The target is an HxlR family transcriptional regulator from Bacillales, a group of DNA-binding proteins that control bacterial genes, and the sequence shown may be one domain of it. The binder is a nanobody, numbered sequentially along the chain. Every structure and every outcome here is computed; nobody has measured whether any of these designs binds.

Target: MKLKTSGYSCTSEVTLELISGKWKIPVLSLLASHTRRYNEMQKLIPEITPKVLTIQLRELEASGLIHRKVYAVVPPKVEYMLTELGLQLMPALLQLCDFGTHYLTHIQNQDQQFVQPSKS

Starting nanobody: QVQLQESGGGLVQAGGSLRLSCAASGRIDEFGTVGWFRQAPGKEREFVAAILSLGDRTKYVDSVKGRFTISRDNSKNTVYLEMNSLKPEDTAVYYCGASEFLGALFNPKGAYNYWGQGTQVTVSS

A model of the two together, with the target as the first chain:
Amino acid sequence: MKLKTSGYSCTSEVTLELISGKWKIPVLSLLASHTRRYNEMQKLIPEITPKVLTIQLRELEASGLIHRKVYAVVPPKVEYMLTELGLQLMPALLQLCDFGTHYLTHIQNQDQQFVQPSKS
Amino acid sequence: QVQLQESGGGLVQAGGSLRLSCAASGRIDEFGTVGWFRQAPGKEREFVAAILSLGDRTKYVDSVKGRFTISRDNSKNTVYLEMNSLKPEDTAVYYCGASEFLGALFNPKGAYNYWGQGTQVTVSS
């Protein structure tokens, strides 16, 4: 993904571009807990196709958020992990998650307030 | 595969305390999120509390905030839920859940991959 050359009204737009799409947040979330191999991520996100996962990992690596490490062993071992920059992103992502959770709870409480139980 | 086992449930009077434990067969600190949920008869399983691997950040549903405390003891491979000032409405089967995903706080169907068998908590009035 390429950043705009100009025209940001707020640098939060940069962050949103870095994590945009359906799959980048799930991938980053898995790598935040520990290093992982490709097939491990595929199993944990079964809806993603291999082609799409490869694209996501390539884009995240190009953005400097993850690192791909190849071990010189037989058979070759490949792992993915967050970079230092990727780790620095995660607290901000967790705050977005906090608001998402709050928003969903808010919606549930409004539904409960509009739907009164017939008995207690 | 990782297995979770809850313990510590029981019968307690209103205002009392219990500590629930969730022991993991694997390393508990390698999960992105470990959480507690509860299910009262005839109701959907609801989120109670979670602890995240990143900085041991914690999250609570509003109804238990200030009364319940989630914590993790890596040496014992266990997550705890300290429940104080218990109320009859806290009566439920409590489940421990775990996710490889860091932000799996509130959605039991899509985010939590591992579940325990549950432990009954009953709070008498």
């Amino acid at each position: 993904m390429k950043l705009k050359t100009s025209g940001y009204s707020c640098t939060s737009e940069v962050t949103l571009e870095l994590i945009s799409g359906k799959w980048k947040i799930p991938v980053l979330s898995l790598l935040a807990s520990h290093t992982r191999r490709y097939n491990e991520m595929q199993k944990l996100i079964p809806e993603i196709t291999p082609k799409v996962l490869t694209i996501q990992l390539r884009e995240l690596e190009a953005s400097g958020l993850i690192h791909r490490k190849v071990y010189a062993v037989v058979p070759p071992k490949v792992e993915y992990m967050l970079t230092e920059l990727g780790l620095q992103l995660m607290p901000a992502l967790l705050q977005l998650c906090d608001f998402g959770t709050h928003y969903l709870t808010h919606i549930q409480n409004q539904d409960q307030q509009f739907v009164q139980p017939s008995k207690s | 595969q990782v297995q979770l086992q809850e313990s510590g449930g029981g019968l307690v009077q209103a205002g009392g305390s219990l500590r629930l434990s969730c022991a993991a067969s694997g390393r508990i600190d390698e999960f992105g999120t470990v959480g507690w949920f509860r299910q009262a008869p005839g109701k959907e399983r609801e989120f109670v509390a979670a602890i995240l691997s990143l900085g041991d950040r914690t999250k609570y549903v509003d109804s238990v905030k200030g009364r319940f405390t989630i914590s993790r003891d890596n040496s014992k491979n266990t997550v705890y839920l300290e429940m104080n000032s218990l109320k009859p409405e806290d009566t439920a089967v409590y489940y421990c859940g775990a996710s490889e995903f860091l932000g799996a706080l509130f959605n039991p169907k899509g985010a939590y991959n591992y579940w325990g068998q549950g432990t009954q908590v009953t709070v008498s009035s």

The starting design sits on a largely nonpolar patch of target helices, with a more polar loop at one edge. Its CDR3 does much of the work. F101 lies among the target's P26, S29, L30 and I45, while L102 covers S29, A32, M90 and L94 and shares backbone hydrogen bonds with S29. E100 forms a salt bridge with the target's R36, and its backbone hydrogen-bonds to S33 and R36. Farther along, L105 meets C97 and F106 meets T101. From CDR2, L52 and L54 rest against the helix carrying M90 and L94, and K59 pairs with D98. This is the first parent, and each new design is compared with the parent of the moment.

Would F31L in CDR1, together with E100D and G103L in CDR3, strengthen how the binder grips the target? Yes, it is predicted to strengthen binding, and this design becomes the parent. At 103, glycine only grazes C97, whereas leucine reaches S29, M90, L93, L94 and C97, and its backbone hydrogen-bonds to S29. D100 keeps the salt bridge to R36 and the contact with L44. Residue 31 just touches S33 before and after. The likeliest help is the new nonpolar side chain at 103, though the swaps came together and none can be credited alone.

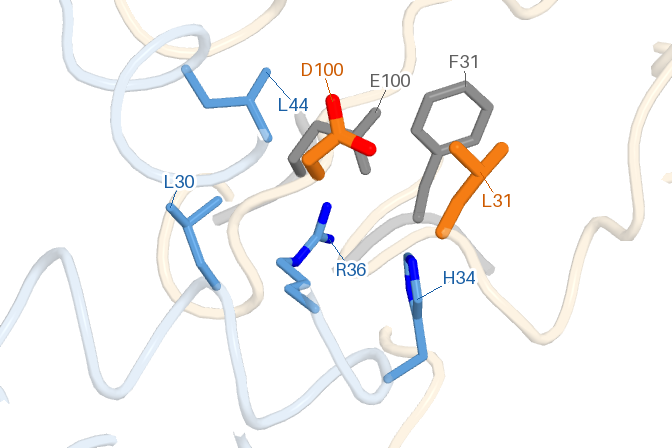
Close-up of E100D and F31L, with the old side chains in gray, the new ones in orange and the target's L30, H34, R36 and L44 in blue. In every panel, a dashed line is a polar contact in that particular model; the text goes by what most predictions agree on, which may be fewer bonds.

Could you give me your best estimate of whether D29S and E30D in CDR1, with L105F and A111G in CDR3, strengthen, weaken or preserve binding to the target? They strengthen it, by this computed estimate, and the parent changes again. The backbone at 30 now hydrogen-bonds to S33 as well as H34, which may help anchor CDR1. Elsewhere there is a trade: R57 takes over the salt bridge with D98 from K59, and L103 gives up M90 and L94. Residues 105 and 111 have no steady target contact on either side of the change, so their share in the gain is unclear.

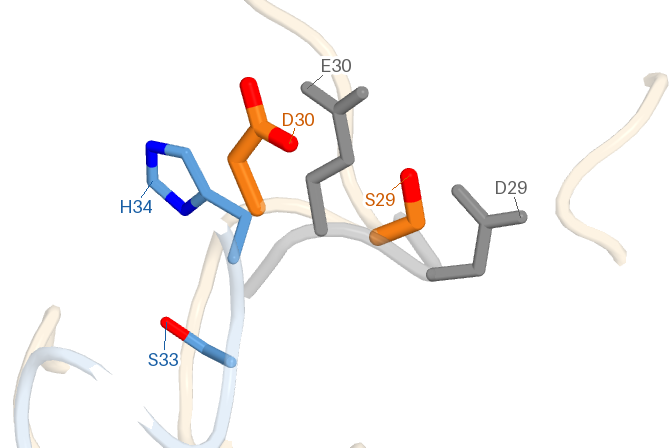
Close-up of E30D and D29S beside the target's S33 and H34.

Tighter or looser predicted binding after S29N and L31I in CDR1 and F101L in CDR3? Much looser, and the parent stays. In the parent, S29 and L31 only skim S33, but F101 is buried among P26, S29, L30, L44 and I45. The model finds no reliable placement for the new design, so its contacts can't be read. Leucine is smaller than phenylalanine and has no aromatic ring, so it may fill that nonpolar site less well. The CDR1 swaps could also contribute.

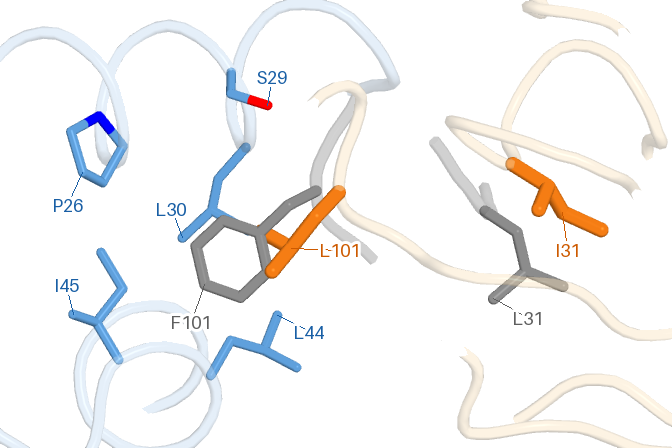
Close-up of F101L and L31I, with the target's P26, S29, L30, L44 and I45.

Would S29A and D30N in CDR1, with D100F and L103D in CDR3, strengthen how the binder grips the target? No, the grip is predicted to weaken greatly, and the parent is kept. D100 has been holding R36 through a salt bridge and touching L44, while L103 rests against S29 and C97. Phenylalanine can't make that salt bridge, and aspartate puts a charge where a nonpolar side chain was. Either loss could plausibly hurt, but with four swaps at once and no dependable pose, the blame can't be divided.

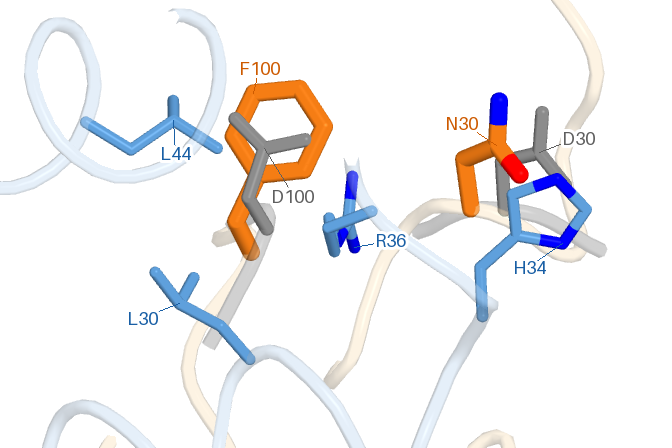
Close-up of D100F and D30N near the target's L30, H34, R36 and L44.

Could you give me your best estimate of whether D30S in CDR1, with D100E and F106Y in CDR3, strengthens, weakens or preserves binding to the target? It weakens binding, by this estimate, though less drastically than the last two designs, and the parent remains. Here the pose is readable. S30 still touches H34 but loses the backbone hydrogen bonds to S33 and H34. E100 keeps the salt bridge to R36 and its backbone regains S33, yet its negative charge now lies close to the target's E40. Y106 keeps its neighbors L94, C97 and D98 and adds a hydrogen bond to D98. The like charges near E40 may be part of the cost; the new bond at 106 evidently doesn't make up the difference.

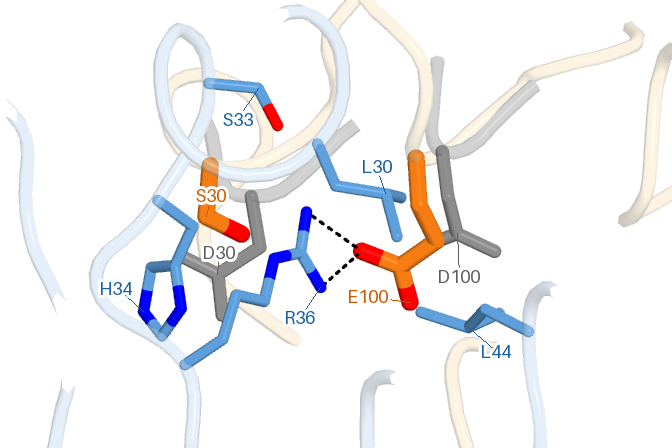
Close-up of D100E and D30S with the target's L30, S33, H34, R36 and L44.

Tighter or looser predicted binding after L54R and R57E in CDR2 and F106L in CDR3? Far looser, so the parent holds its place. The parent's L54 lies against M90, R57 forms a salt bridge with D98, and F106 sits over L94, C97 and D98. R57E is the easiest to fault: it replaces a charge that attracts D98 with one that should repel it. L54R also brings a charge to a nonpolar contact, and F106L removes an aromatic ring. The model offers no trustworthy arrangement that would show which matters most.

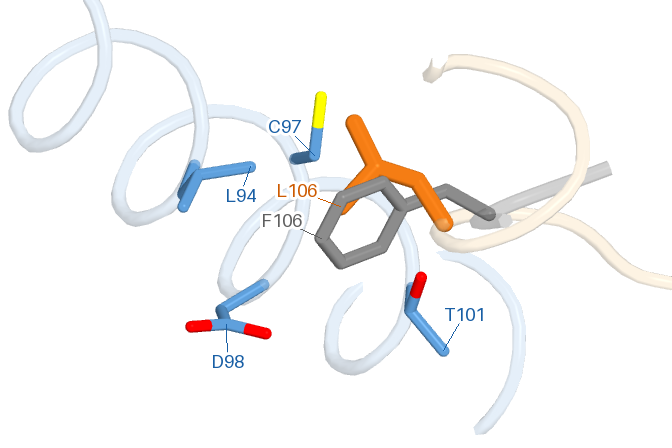
F106L laid onto the parent's pose, near the target's L94, C97, D98 and T101.

Would L54E in CDR2, with D100L and F106Y in CDR3, strengthen how the binder grips the target? No, binding is predicted to be much weaker, and the parent is unchanged. L54 offers M90 a nonpolar partner, which glutamate replaces with a charge. At 100, leucine could still suit L44 but can't pair with R36. F106Y also appeared in the design that kept a readable pose, so it is not an obvious culprit by itself. Losing the salt bridge is a reasonable suspect, but the design doesn't isolate it from L54E.

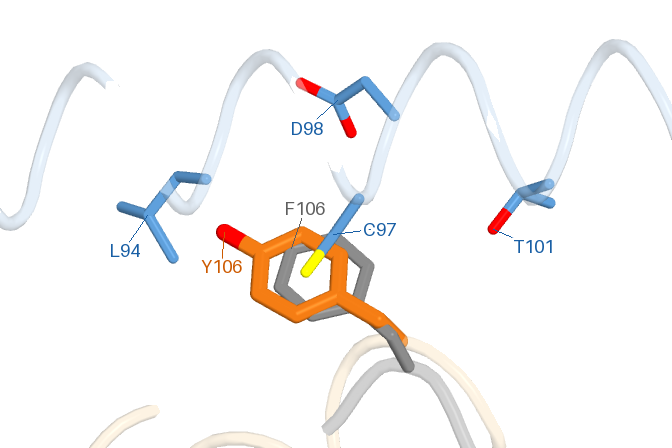
F106Y laid onto the parent's pose, near the target's L94, C97, D98 and T101.

Could you give me your best estimate of whether L31G in CDR1, L52Y in CDR2 and F101W in CDR3 strengthen, weaken or preserve binding to the target? They weaken it severely, by this estimate, and the parent carries on. L31 merely touches S33, L52 rests against L94, and F101 fills the site lined by P26, S29, L30, L44 and I45. Tryptophan is aromatic too, but larger than phenylalanine, so it may not fit in the same space. L52Y brings a bulkier, more polar side chain to L94 and could matter as well. No settled pose separates the two.

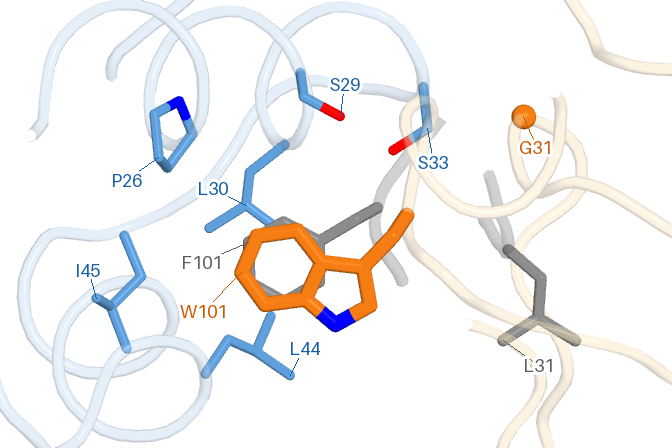
Close-up of F101W and L31G with the target's P26, S29, L30, S33, L44 and I45.

Tighter or looser predicted binding after L52Y and S53E in CDR2, with D100S and F106L in CDR3? Much looser, and the parent survives. Before the change, L52 meets L94, S53 lightly touches S33, D100 pairs with R36, and F106 covers L94, C97 and D98. Serine is polar but uncharged, so it gives up the salt bridge to R36, a likely loss. The other swaps also alter contact residues, and without a credible pose their effects stay tangled.

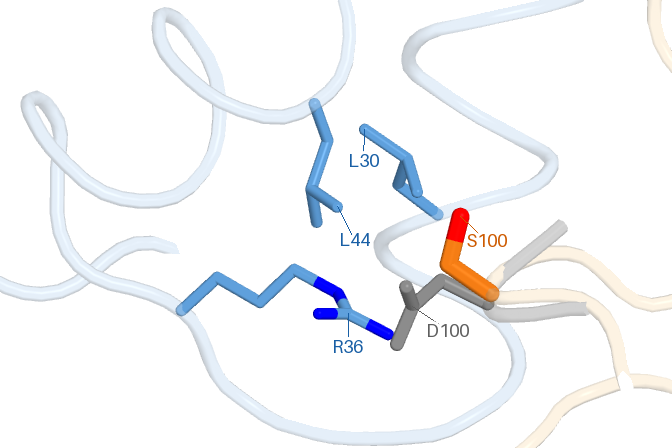
D100S laid onto the parent's pose, beside the target's L30, R36 and L44.

Would G32E in CDR1, L52Y in CDR2, and F106R and Y114W in CDR3 strengthen how the binder grips the target? No, the prediction is a much weaker grip, and the parent stays put. G32 and Y114 make only slight contact, with S33 and L44 respectively. F106 has a larger role against L94, C97 and D98. Arginine could in principle attract D98, but it gives up the aromatic, nonpolar surface that faced L94 and C97, which may cost more. L52Y is present here too, so F106R can't take all the blame.

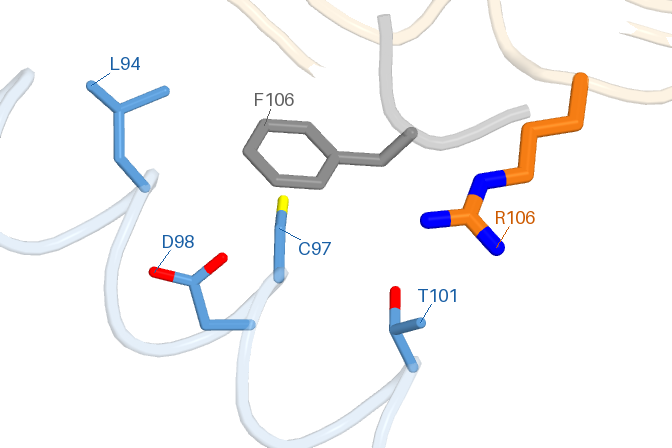
F106R laid onto the parent's pose, near the target's L94, C97, D98 and T101.

Could you give me your best estimate of whether T33V in CDR1, D56G in CDR2 and N113L in CDR3 strengthen, weaken or preserve binding to the target? They strengthen it, by this estimate, and the new design becomes the parent. The contacts explain little of this. Residues 33 and 56 have no steady target contact before or after, and L113 gains only a light touch on L44. That touch is nonpolar against nonpolar, so it may help a little, but the source of the gain remains open.

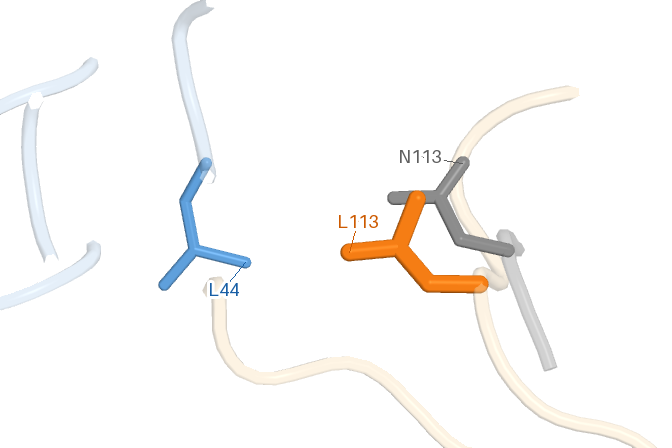
Close-up of N113L beside the target's L44.

Tighter or looser predicted binding after L52F and R57H in CDR2, with F101I and L102F in CDR3? Far looser, and the parent keeps its position. All four residues touch the target: L52 at L94, R57 at D98 through a salt bridge, F101 in its nonpolar site, and L102 against S29 and A32 with backbone hydrogen bonds to S29. Isoleucine lacks the ring of F101, while L102F adds bulk beside A32. Either could disturb the fit, but the model can't place this design firmly enough to tell.

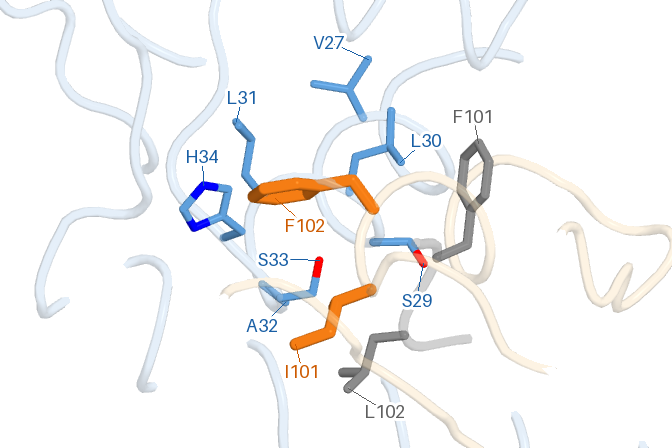
L102F and F101I laid onto the parent's pose, around the target's V27, S29, L30, L31, A32, S33 and H34.

Would L31F in CDR1, with D100E and F101L in CDR3, strengthen how the binder grips the target? No, it is predicted to weaken the grip badly, and the parent stands. D100 now contacts R36 and L44, keeps its salt bridge to R36, and hydrogen-bonds to S33 through its backbone. Glutamate preserves the charge, and an earlier design with D100E still had a readable pose. F101L, by contrast, has now appeared in two designs with large predicted losses. That makes the smaller, ringless side chain a fair suspect, not a proven cause.

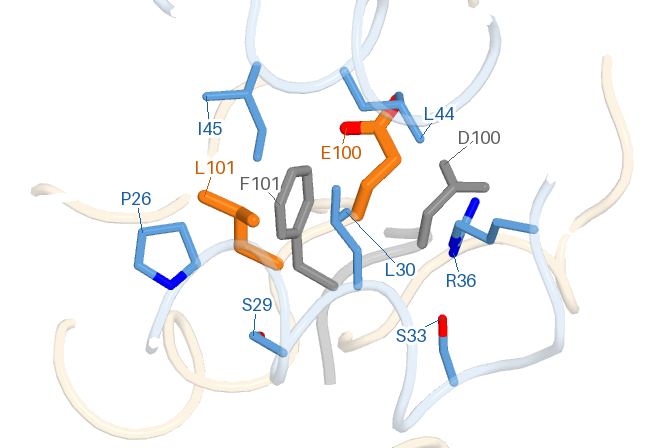
Close-up of D100E and F101L with the target's P26, S29, L30, S33, R36, L44 and I45.

Could you give me your best estimate of whether D30Y and G32S in CDR1, R57H in CDR2 and D100Y in CDR3 strengthen, weaken or preserve binding to the target? They weaken it heavily, by this estimate, so the parent remains. D30 touches H34 and its backbone hydrogen-bonds to S33; G32 only skims S33. The larger concern is probably charge: D100Y removes the acid that pairs with R36, and histidine is a less dependable positive partner for D98 than arginine. With no stable pose, the two losses can't be weighed separately.

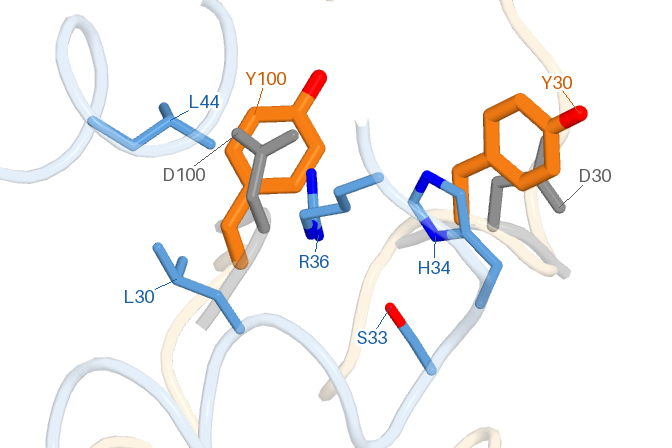
Close-up of D100Y and D30Y with the target's L30, S33, H34, R36 and L44.

Tighter or looser predicted binding after R57Q in CDR2, with D100F and L102S in CDR3? Much looser, and the parent is retained. Glutamine is polar but uncharged, so the salt bridge with D98 goes, and phenylalanine likewise ends the one with R36. L102S swaps a nonpolar side chain next to A32 for a small polar one. Each change removes something the parent uses, which fits the outcome, though their individual costs are unknown.

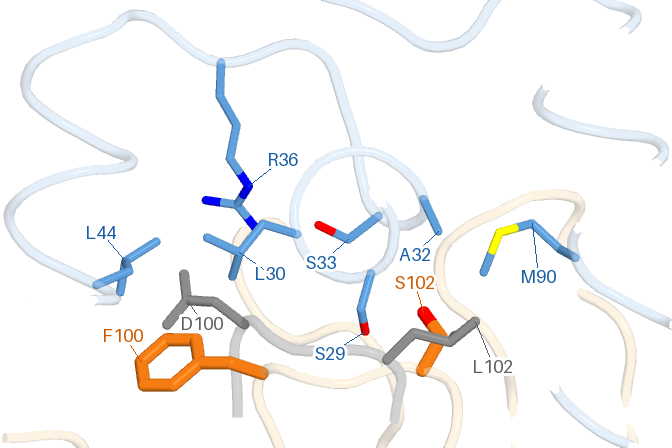
Close-up of D100F and L102S with the target's S29, L30, A32, S33, R36, L44 and M90.

Would R57M in CDR2, with D100W, L103I and Y114L in CDR3, strengthen how the binder grips the target? No, the grip is predicted to be far weaker, and the parent is not replaced. Methionine and tryptophan carry no charge, so both salt bridges, to D98 and R36, are lost. That is the plainest likely reason. L103I stays nonpolar beside S29, L93 and C97, and Y114 only brushes L44, so the contacts give less cause to suspect those swaps.

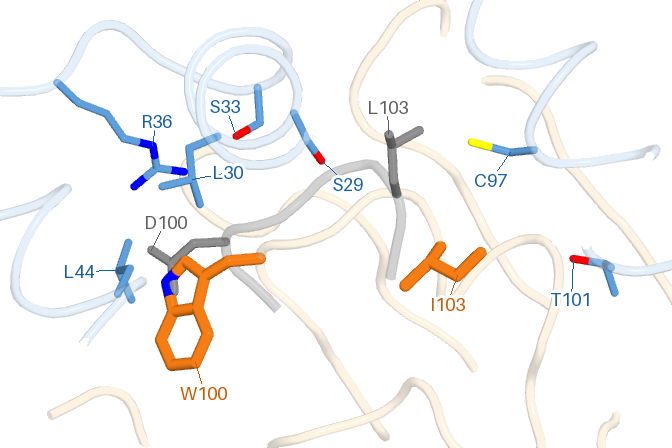
Close-up of D100W and L103I with the target's S29, L30, S33, R36, L44, C97 and T101.

The overall best is therefore the parent that arose from T33V, D56G and N113L, built on the two earlier improvements. It is predicted to bind far better than the starting design.

Final nanobody: QVQLQESGGGLVQAGGSLRLSCAASGRISDLGVVGWFRQAPGKEREFVAAILSLGGRTKYVDSVKGRFTISRDNSKNTVYLEMNSLKPEDTAVYYCGASDFLLAFFNPKGGYLYWGQGTQVTVSS

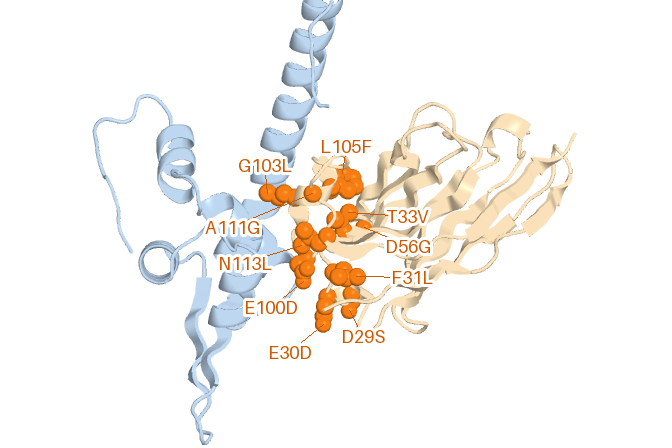
The whole final complex, with the target in pale blue, the binder in pale orange and the side chains that differ from the start as orange spheres.

What does this target want from a binder? The predictions favor a nonpolar core with a charged partner toward each side. At 101, phenylalanine is the best choice seen for the site formed by P26, S29, L30, L44 and I45; designs with leucine, isoleucine or tryptophan there all fared far worse, always alongside other swaps. Leucine at 102 and 103 suits the neighboring surface around S29, A32, L93 and C97, and leucine at 52 and 54 suits L94 and M90. Charges at 54 or 103 look risky.

The charged partners are an acid at 100 for R36 and arginine at 57 for D98. Aspartate is favored over glutamate at 100, though glutamate was never tested alone, and every design with an uncharged residue there was predicted to be much weaker. At 57, glutamate, histidine, glutamine and methionine all appeared in designs with large losses. An aromatic at 106 seems sensible beside L94, C97 and D98: phenylalanine is favored, and tyrosine can keep those contacts. Aspartate at 30 also belongs to the best design, touching H34 while its backbone bonds to S33. Because the swaps came in groups, these are preferences to test one at a time, and the gain from residues 33, 56 and 113 is still unexplained.